Interviewer: What surface does this nanobody cover on its target, isoform 2 of glycolipid transfer protein 3 from Mesangiospermae?

The target: MRLEKMWESDPLVYSNLVEILRKEAKEGSSRKPKSCSRAALWLTRAMDFTLALLQRLVKDMSQNMEQAIEECYNLTIKPWHGWISSAAFKVALKLVPNNNTFINVLAAKDETHQMVQDDITSLISLLIPLLSQLHSILELYEVSKLKSP

The starting binder: QVQLVETGGGLVQTGGSLRLSCKASGRISLFDINGWFRQAPGKERDFVAKITLAIKKTTYADSVKGRFTISRDNASNMVYLLMNNLKPEDTAVYYCAAEVVDETQGIHYKVEDYWGQGTQVTVSS

Structure prediction before any mutation:
Amino acid sequence: MRLEKMWESDPLVYSNLVEILRKEAKEGSSRKPKSCSRAALWLTRAMDFTLALLQRLVKDMSQNMEQAIEECYNLTIKPWHGWISSAAFKVALKLVPNNNTFINVLAAKDETHQMVQDDITSLISLLIPLLSQLHSILELYEVSKLKSP
Amino acid sequence: QVQLVETGGGLVQTGGSLRLSCKASGRISLFDINGWFRQAPGKERDFVAKITLAIKKTTYADSVKGRFTISRDNASNMVYLLMNNLKPEDTAVYYCAAEVVDETQGIHYKVEDYWGQGTQVTVSS
Repeated sequence: MRLEKMWESDPLVYSNLVEILRKEAKEGSSRKPKSCSRAALWLTRAMDFTLALLQRLVKDMSQNMEQAIEECYNLTIKPWHGWISSAAFKVALKLVPNNNTFINVLAAKDETHQMVQDDITSLISLLIPLLSQLHSILELYEVSKLKSP
Repeated sequence: QVQLVETGGGLVQTGGSLRLSCKASGRISLFDINGWFRQAPGKERDFVAKITLAIKKTTYADSVKGRFTISRDNASNMVYLLMNNLKPEDTAVYYCAAEVVDETQGIHYKVEDYWGQGTQVTVSS
């Protein structure tokens, strides 16, 4: 006999997020600087960057990190940044550690590079469906916003 | 609808100091981003400094680190750039900038860029 533990995982947190976003869309406050919708949008964009970077790392654990981070930024975050944030990113990019240092920061105590790569693979598998769900929720509320009550 | 006006530029000798001021008017919030750029003759506009007050984060170009300090007074909507130990290479027109949320955008908003008119800083030998 096998029990499906995945179904026992009830995402009450996600239900609360959906309720908050729906309320803000209905009230017309979703674009306000302090809104939860604005925070959720930027978090989702940050997670898109993180996923893109993790996907590159798992394919090549020895790649140039400065180039990888810049390419991931250009694909995920740069379209939403103005000139100040883009220029500041280029400055911050010069501080990116080399590949070995970067991997060692990610490693838990006594973790090998293979164990780090396995952990990254597991994290990617969790992030993909989560991000798909977050993007779908945000797109849904974007459409309902066009029909403002 | 944001307007930015710079003051405080002028002529100063090498090793001197200046403080630039930028008065922001219009709809600006704690979550907006402020910065300074400069443009030397014949060059493109270069990044100098950024401040995001909500998280108390500053970023500086390498060429000005340790010499320049950006700050913001939210009560007066003033942004400052304190420039110490000035060098002839710092000679440029300095522009105040802001990234402000365009409230007319949908949930997938991005920011709008605003620029001041610029103020000349000249550092003599």

Designer: A mostly helical one. The binder's framework covers target Trp83, Ile84, Ala87, Ala88 and Val91, while its CDR3 loop reaches toward target Arg38, Leu41 and Glu142. Numbering runs sequentially along each chain. All structures and outcomes here are computed predictions, untested by experiment.

Interviewer: The first candidate changes binder Ala98 to Val and Glu99 to Arg, in CDR3. What happens?

Designer: Ala98 grazes target Ile84; Glu99 hydrogen-bonds to target Ser85 and the backbone of Gly82, Ile84 and Ser85. The predicted effect is strongly negative, with no reliable placement. Arginine probably cannot replace a carboxylate accepting those bonds, though Val98 may contribute.

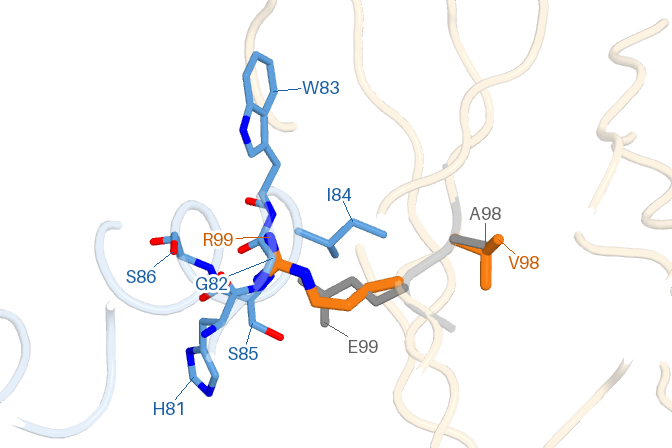
Glu99 to Arg and Ala98 to Val near target Ile84 and Ser85, with old side chains gray, new ones orange and target residues blue. In every panel, a dashed line is a polar contact in that particular model; the description keeps to bonds found in a majority of the models.

Interviewer: And Gly35 to Ala, Thr59 to Ser and Asp113 to Val?

Designer: Gly35 brushes target Ile84, Thr59 meets Ala88 and Val91, and Asp113 bonds to Trp83's backbone. The calculation strongly disfavors this candidate, leaving its position uncertain. Crowding or lost contacts could be responsible.

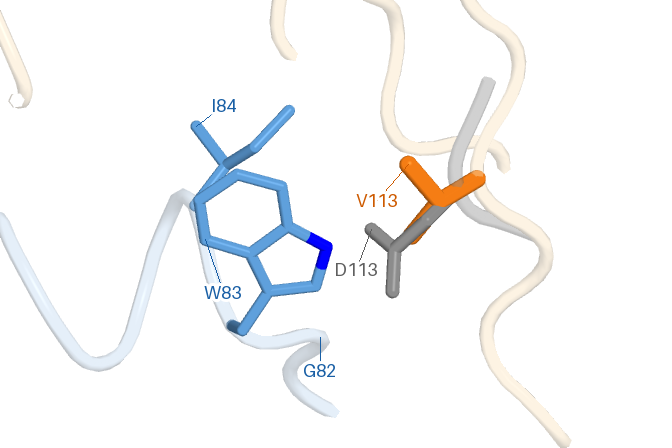
Asp113 to Val beside target Gly82 and Trp83.

Interviewer: What about Gln105 to Glu and Tyr109 to Ser, in CDR3?

Designer: Gln105's backbone bonds to target Arg31; Tyr109 lies against target Arg38, Leu41 and Trp42. The modelled interface improves, making this the incumbent, the design that later candidates build on. Neither new residue makes much contact, but binder Glu103 gains a salt bridge to target Arg38, and binder Lys50 a hydrogen bond to Ser85. Removing the ring may let the loop resettle.

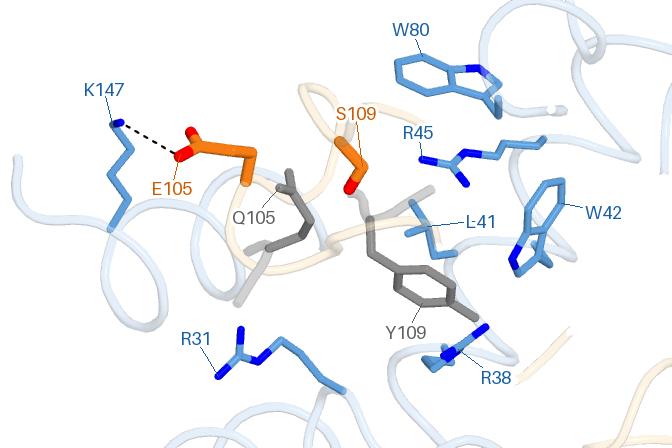
Tyr109 to Ser and Gln105 to Glu near target Arg31, Arg38 and Trp42.

Interviewer: Gly35 to Asn, Asp102 to Ser and Ser109 to Asp?

Designer: Gly35 and Ser109 skim target Ile84 and Trp80 respectively; Asp102 has no stable partner. Predicted affinity decreases sharply, and no dependable pose emerges. Asparagine may not fit where glycine does, but these light contacts settle little.

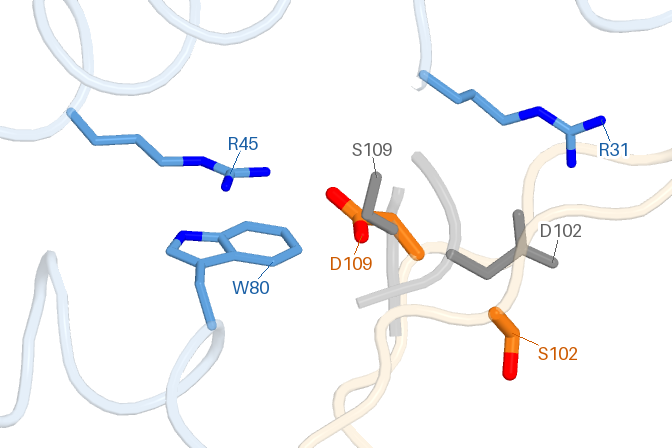
Ser109 to Asp and Asp102 to Ser, overlaid on the earlier pose near target Arg31, Arg45 and Trp80.

Interviewer: How do Glu99 to Tyr and Glu103 to Ala fare?

Designer: Glu99 holds its network around target Ser85, and Glu103 pairs with target Arg38. The modelled interface deteriorates badly, with no trustworthy arrangement. Losing both carboxylates plausibly removes polar anchoring.

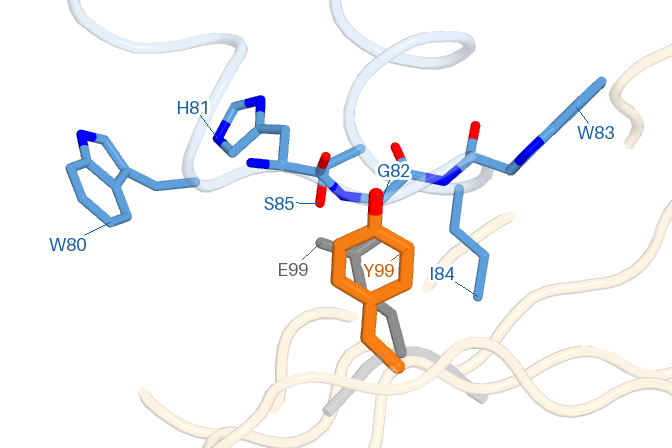
Glu99 to Tyr, overlaid on the earlier pose near target Gly82 and Ser85.

Interviewer: Gly106 to Met with Ser109 to Val?

Designer: Gly106 just reaches target Glu142, and Ser109 target Trp80. The pair is heavily disfavored by the calculation, which cannot place it confidently. Such faint contacts do not explain why.

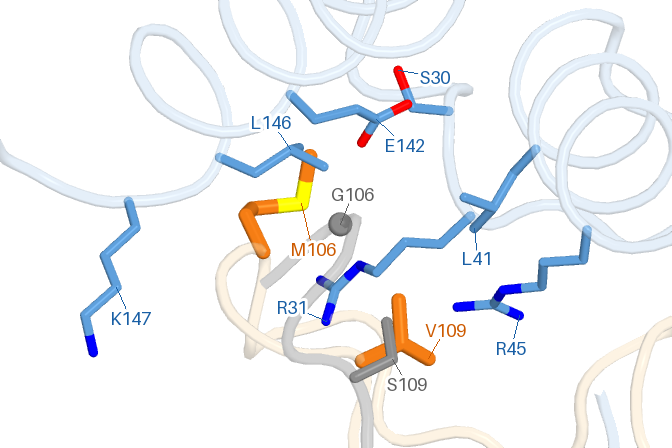
Gly106 to Met and Ser109 to Val, overlaid on the earlier pose near target Leu41, Arg45 and Glu142.

Interviewer: What follows from Val101 to Pro and Ile107 to Tyr?

Designer: In the incumbent, Val101 has no lasting contact and Ile107 only grazes target Trp80. Predicted affinity increases, and both are kept. Tyr107 nestles against target Leu41, His135, Leu138 and Glu139, hydrogen-bonding to His135 and, through its backbone, to Arg45 and Glu142. Binder Glu103 loses its salt bridge. A ring with a polar tip seems suited to this mixed surface, although Pro101, without steady contact, may help shape the loop.

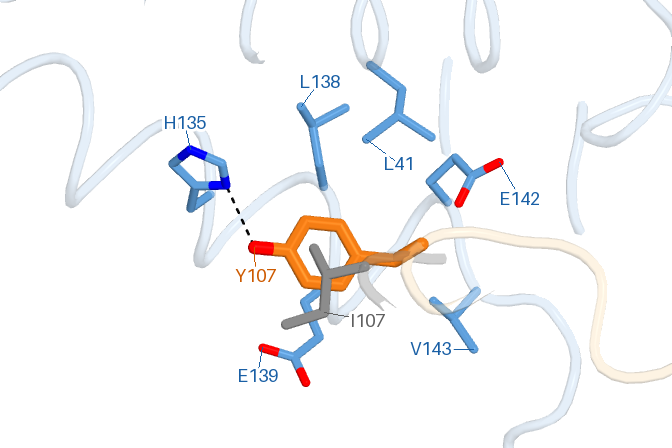
Ile107 to Tyr among target Leu41, His135 and Leu138.

Interviewer: Leu30 to Asn, Glu99 to Phe and Tyr107 to Ile?

Designer: Leu30, in CDR1, rests on target Arg31; Glu99 bonds to Ser85 and Tyr107 to His135. The predicted effect is severely negative, without a credible pose. Earlier designs accommodate Ile107, so suspicion falls on Phe99, whose side chain cannot make glutamate's bonds.

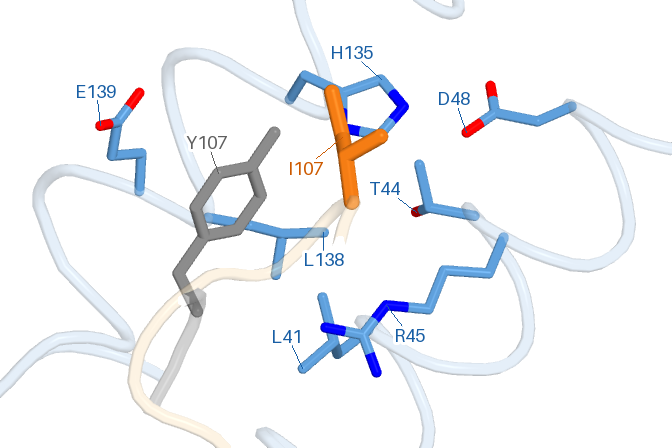
Tyr107 to Ile, overlaid on the earlier pose near target Leu41 and His135.

Interviewer: And Asp102 to Glu, Thr104 to Ala and Gly106 to Leu?

Designer: Only Gly106 touches the target, lightly, at Leu41 and Glu142. The calculation favors this candidate, which becomes the incumbent. Leu106 contacts target Ser30, Arg31, Ser37, Arg38 and Leu41, and its backbone bonds to Glu142. The backbones of Glu102 and Ala104 bond to target Arg31, while binder Asp32 gains a salt bridge to Arg38. Leucine probably fills unused space, though its contribution is not isolated.

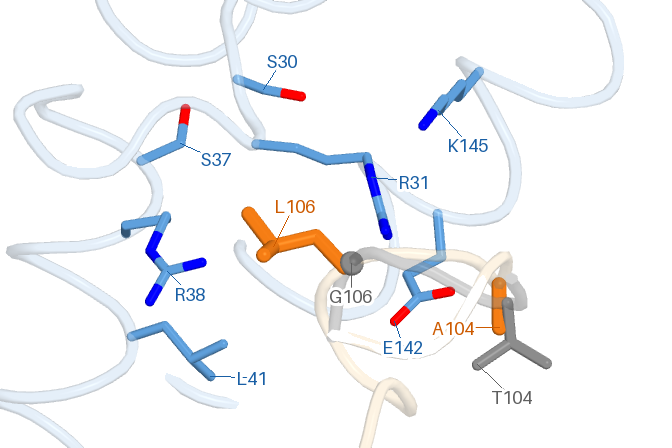
Gly106 to Leu and Thr104 to Ala near target Arg31, Arg38 and Leu41.

Interviewer: What about Phe31 to Met and Ile33 to Val in CDR1, with Ala104 to Thr?

Designer: Phe31 brushes target Pro33, Ile33 sits against target Ile84, and Ala104's backbone bonds to target Arg31. The predicted effect is positive, and all three carry forward. Those contacts persist, and binder Lys56 approaches the like-charged target Lys34, so the contacts leave the gain unexplained.

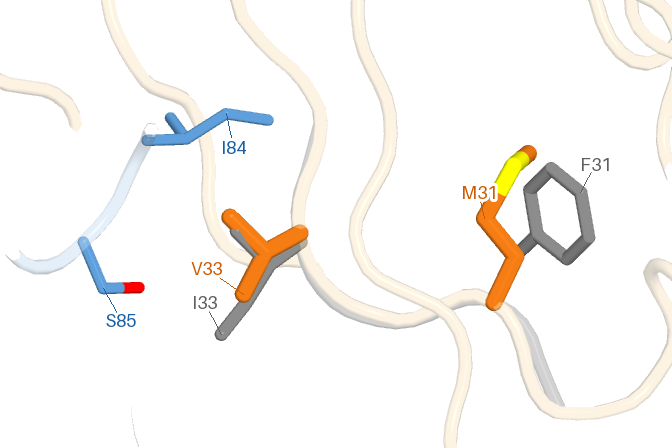
Ile33 to Val and Phe31 to Met, with target Ile84 and Ser85.

Interviewer: Tyr107 to Lys, His108 to Tyr and Asp113 to Thr?

Designer: Tyr107 lies by target His135 and Leu138, His108 bonds to target Glu139, and Asp113 to Trp83's backbone. Predicted affinity decreases. Lys107 forms a salt bridge with target Glu139 but loses the ring's packing, Tyr108 loses histidine's bond, and Thr113 keeps aspartate's. The charge pair apparently cannot repay the losses.

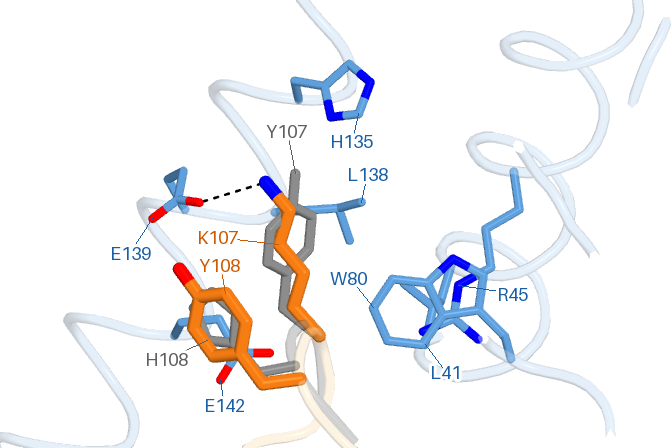
Tyr107 to Lys and His108 to Tyr near target His135 and Glu139.

Interviewer: How about Val33 to Glu, Pro101 to Arg and Thr104 to Gln?

Designer: Val33 meets target Ile84, Pro101 skims Arg38, and Thr104's backbone bonds to Arg31. The modelled interface deteriorates. Arg101 bonds to target Arg31's backbone but lies near positive Arg38, Glu33 puts charge against nonpolar Ile84, and Gln104 loses the backbone bond. Either charge could be costly.

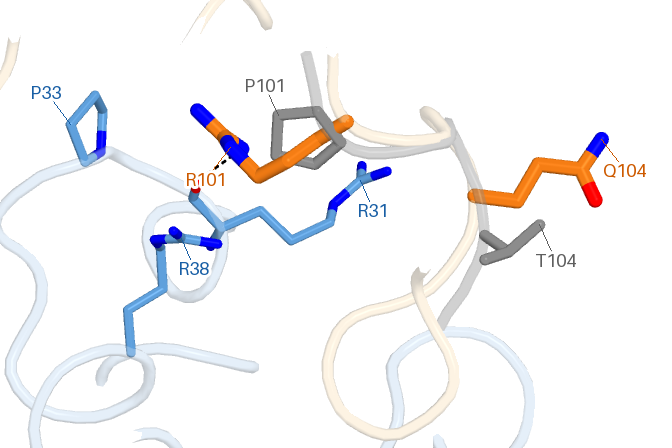
Pro101 to Arg and Thr104 to Gln near target Arg31 and Arg38.

Interviewer: Tyr107 to Val with Asp113 to Ala?

Designer: Tyr107 spans target Leu41, His135 and their neighbors; Asp113 holds target Gly82 and Trp83. Predicted affinity decreases steeply. Val107 retains the backbone bonds but no longer reaches target Leu41 or His135, and Ala113 has no consistent contact. Both side chains seem too small, and neither can hydrogen-bond.

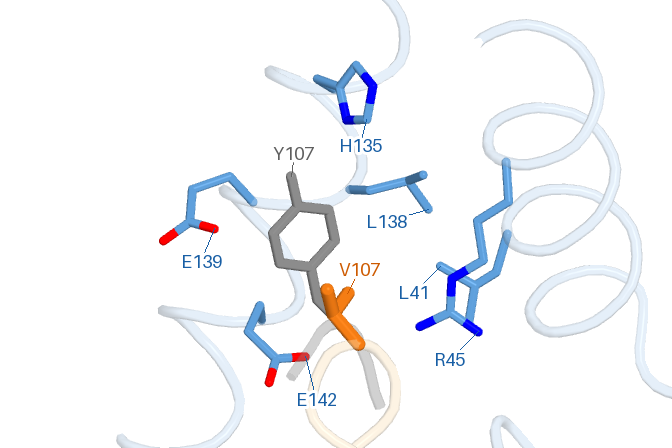
Tyr107 to Val near target Leu41, His135 and Leu138.

Interviewer: And Gly35 to Ala with Glu99 to Asp?

Designer: Gly35 sits at the edge of target Ile84, whose backbone Glu99 engages. The calculation strongly disfavors the pair and finds no convincing placement. Aspartate keeps the charge but may fall short of the network; alternatively, alanine may crowd the site.

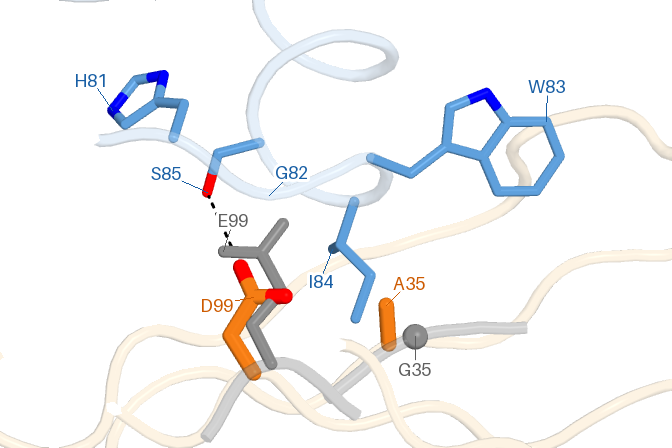
Glu99 to Asp and Gly35 to Ala near target Ile84 and Ser85.

Interviewer: Leu30 to Ser, Glu105 to Arg and Asp113 to Ala?

Designer: Leu30 leans on target Arg31 and Lys32, Glu105 sits near like-charged Glu142, and Asp113 bonds to Trp83's backbone. Here the predicted effect is negative. Arg105 gains a salt bridge to target Glu142 and Ser30 a backbone bond to Arg38, but the Lys32 contact and Asp113's bond disappear. Those losses probably outweigh the gains.

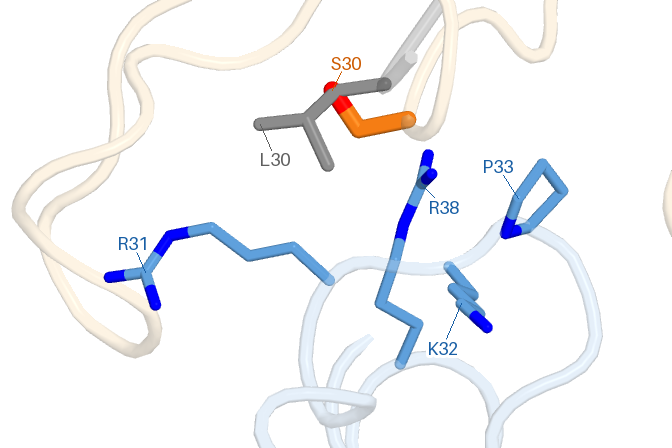
Leu30 to Ser near target Arg31, Lys32 and Arg38.

Interviewer: What of Glu99 to Phe and Tyr107 to Ile, keeping Leu30?

Designer: They anchor at target Ser85 and His135 respectively. The modelled interface deteriorates drastically, again without a settled pose. Weakening both anchors appears sufficient, even with binder Leu30 intact.

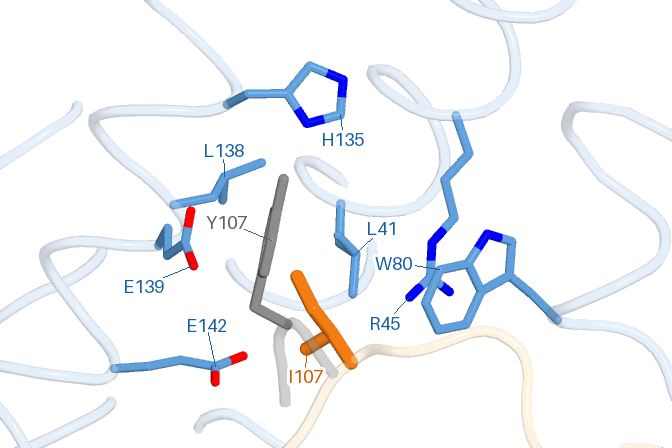
Tyr107 to Ile, overlaid on the earlier pose near target His135 and Glu142.

Interviewer: Ala98 to Gly, Leu106 to Ile and Asp113 to Pro?

Designer: Ala98 grazes target Ile84, Leu106 reaches Leu41 and bonds to Glu142, and Asp113 holds Trp83. This candidate is strongly disfavored by the calculation. Gly98 keeps its light touch, Ile106 loses the Leu41 contact and backbone bond, and Pro113 makes no steady contact. Binder Asp32's salt bridge also goes. Altered branching and backbone flexibility may distort CDR3.

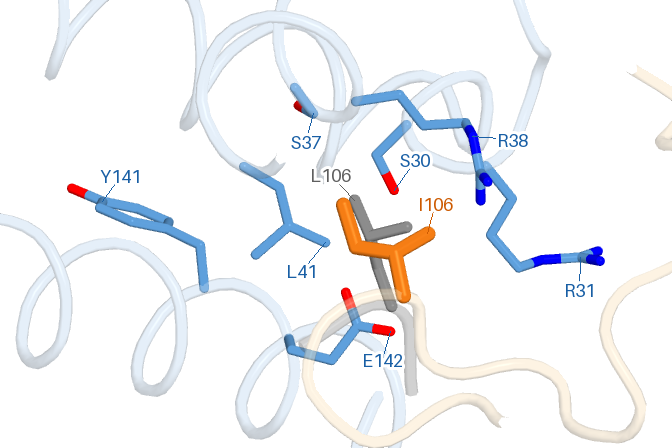
Leu106 to Ile near target Arg38, Leu41 and Glu142.

Interviewer: Which design comes out best overall?

Designer: The incumbent formed by Phe31 to Met, Ile33 to Val and the return to Thr104. It also carries Pro101, Glu102, Glu105, Leu106, Tyr107 and Ser109. Its interface is confidently modelled and greatly favored over the start.

Its sequence: QVQLVETGGGLVQTGGSLRLSCKASGRISLMDVNGWFRQAPGKERDFVAKITLAIKKTTYADSVKGRFTISRDNASNMVYLLMNNLKPEDTAVYYCAAEVPEETELYHSKVEDYWGQGTQVTVSS

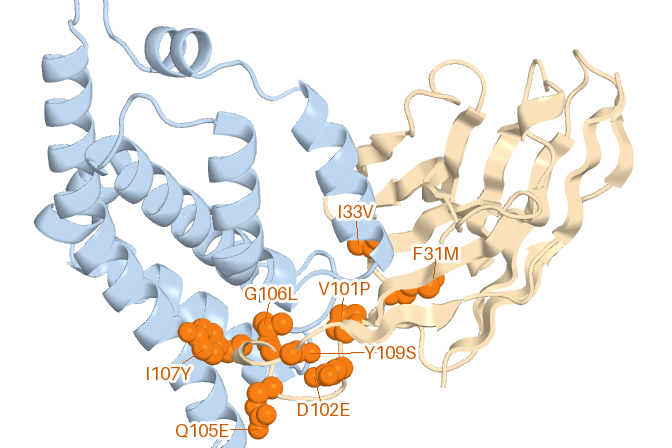
The final complex, target pale blue and binder pale orange, with side chains that differ from the start as orange spheres.

Interviewer: So what does this target want from a binder?

Designer: The predictions favor binder Glu99 accepting hydrogen bonds around target Gly82 to Ser85, and a small polar side chain, Asp113, at target Trp83's backbone. Binder Val33, Phe37, Phe47 and Trp115 cover the adjoining nonpolar patch. At the CDR3 tip, they favor Leu106 against target Leu41, aromatic Tyr107 reaching target His135, and a small Ser109.

They disfavor candidates that replace binder Glu99 or Asp113, enlarge Gly35, give up Tyr107, or put positive charge beside target Arg38. Since replacements always come in groups, each single-position preference remains an inference.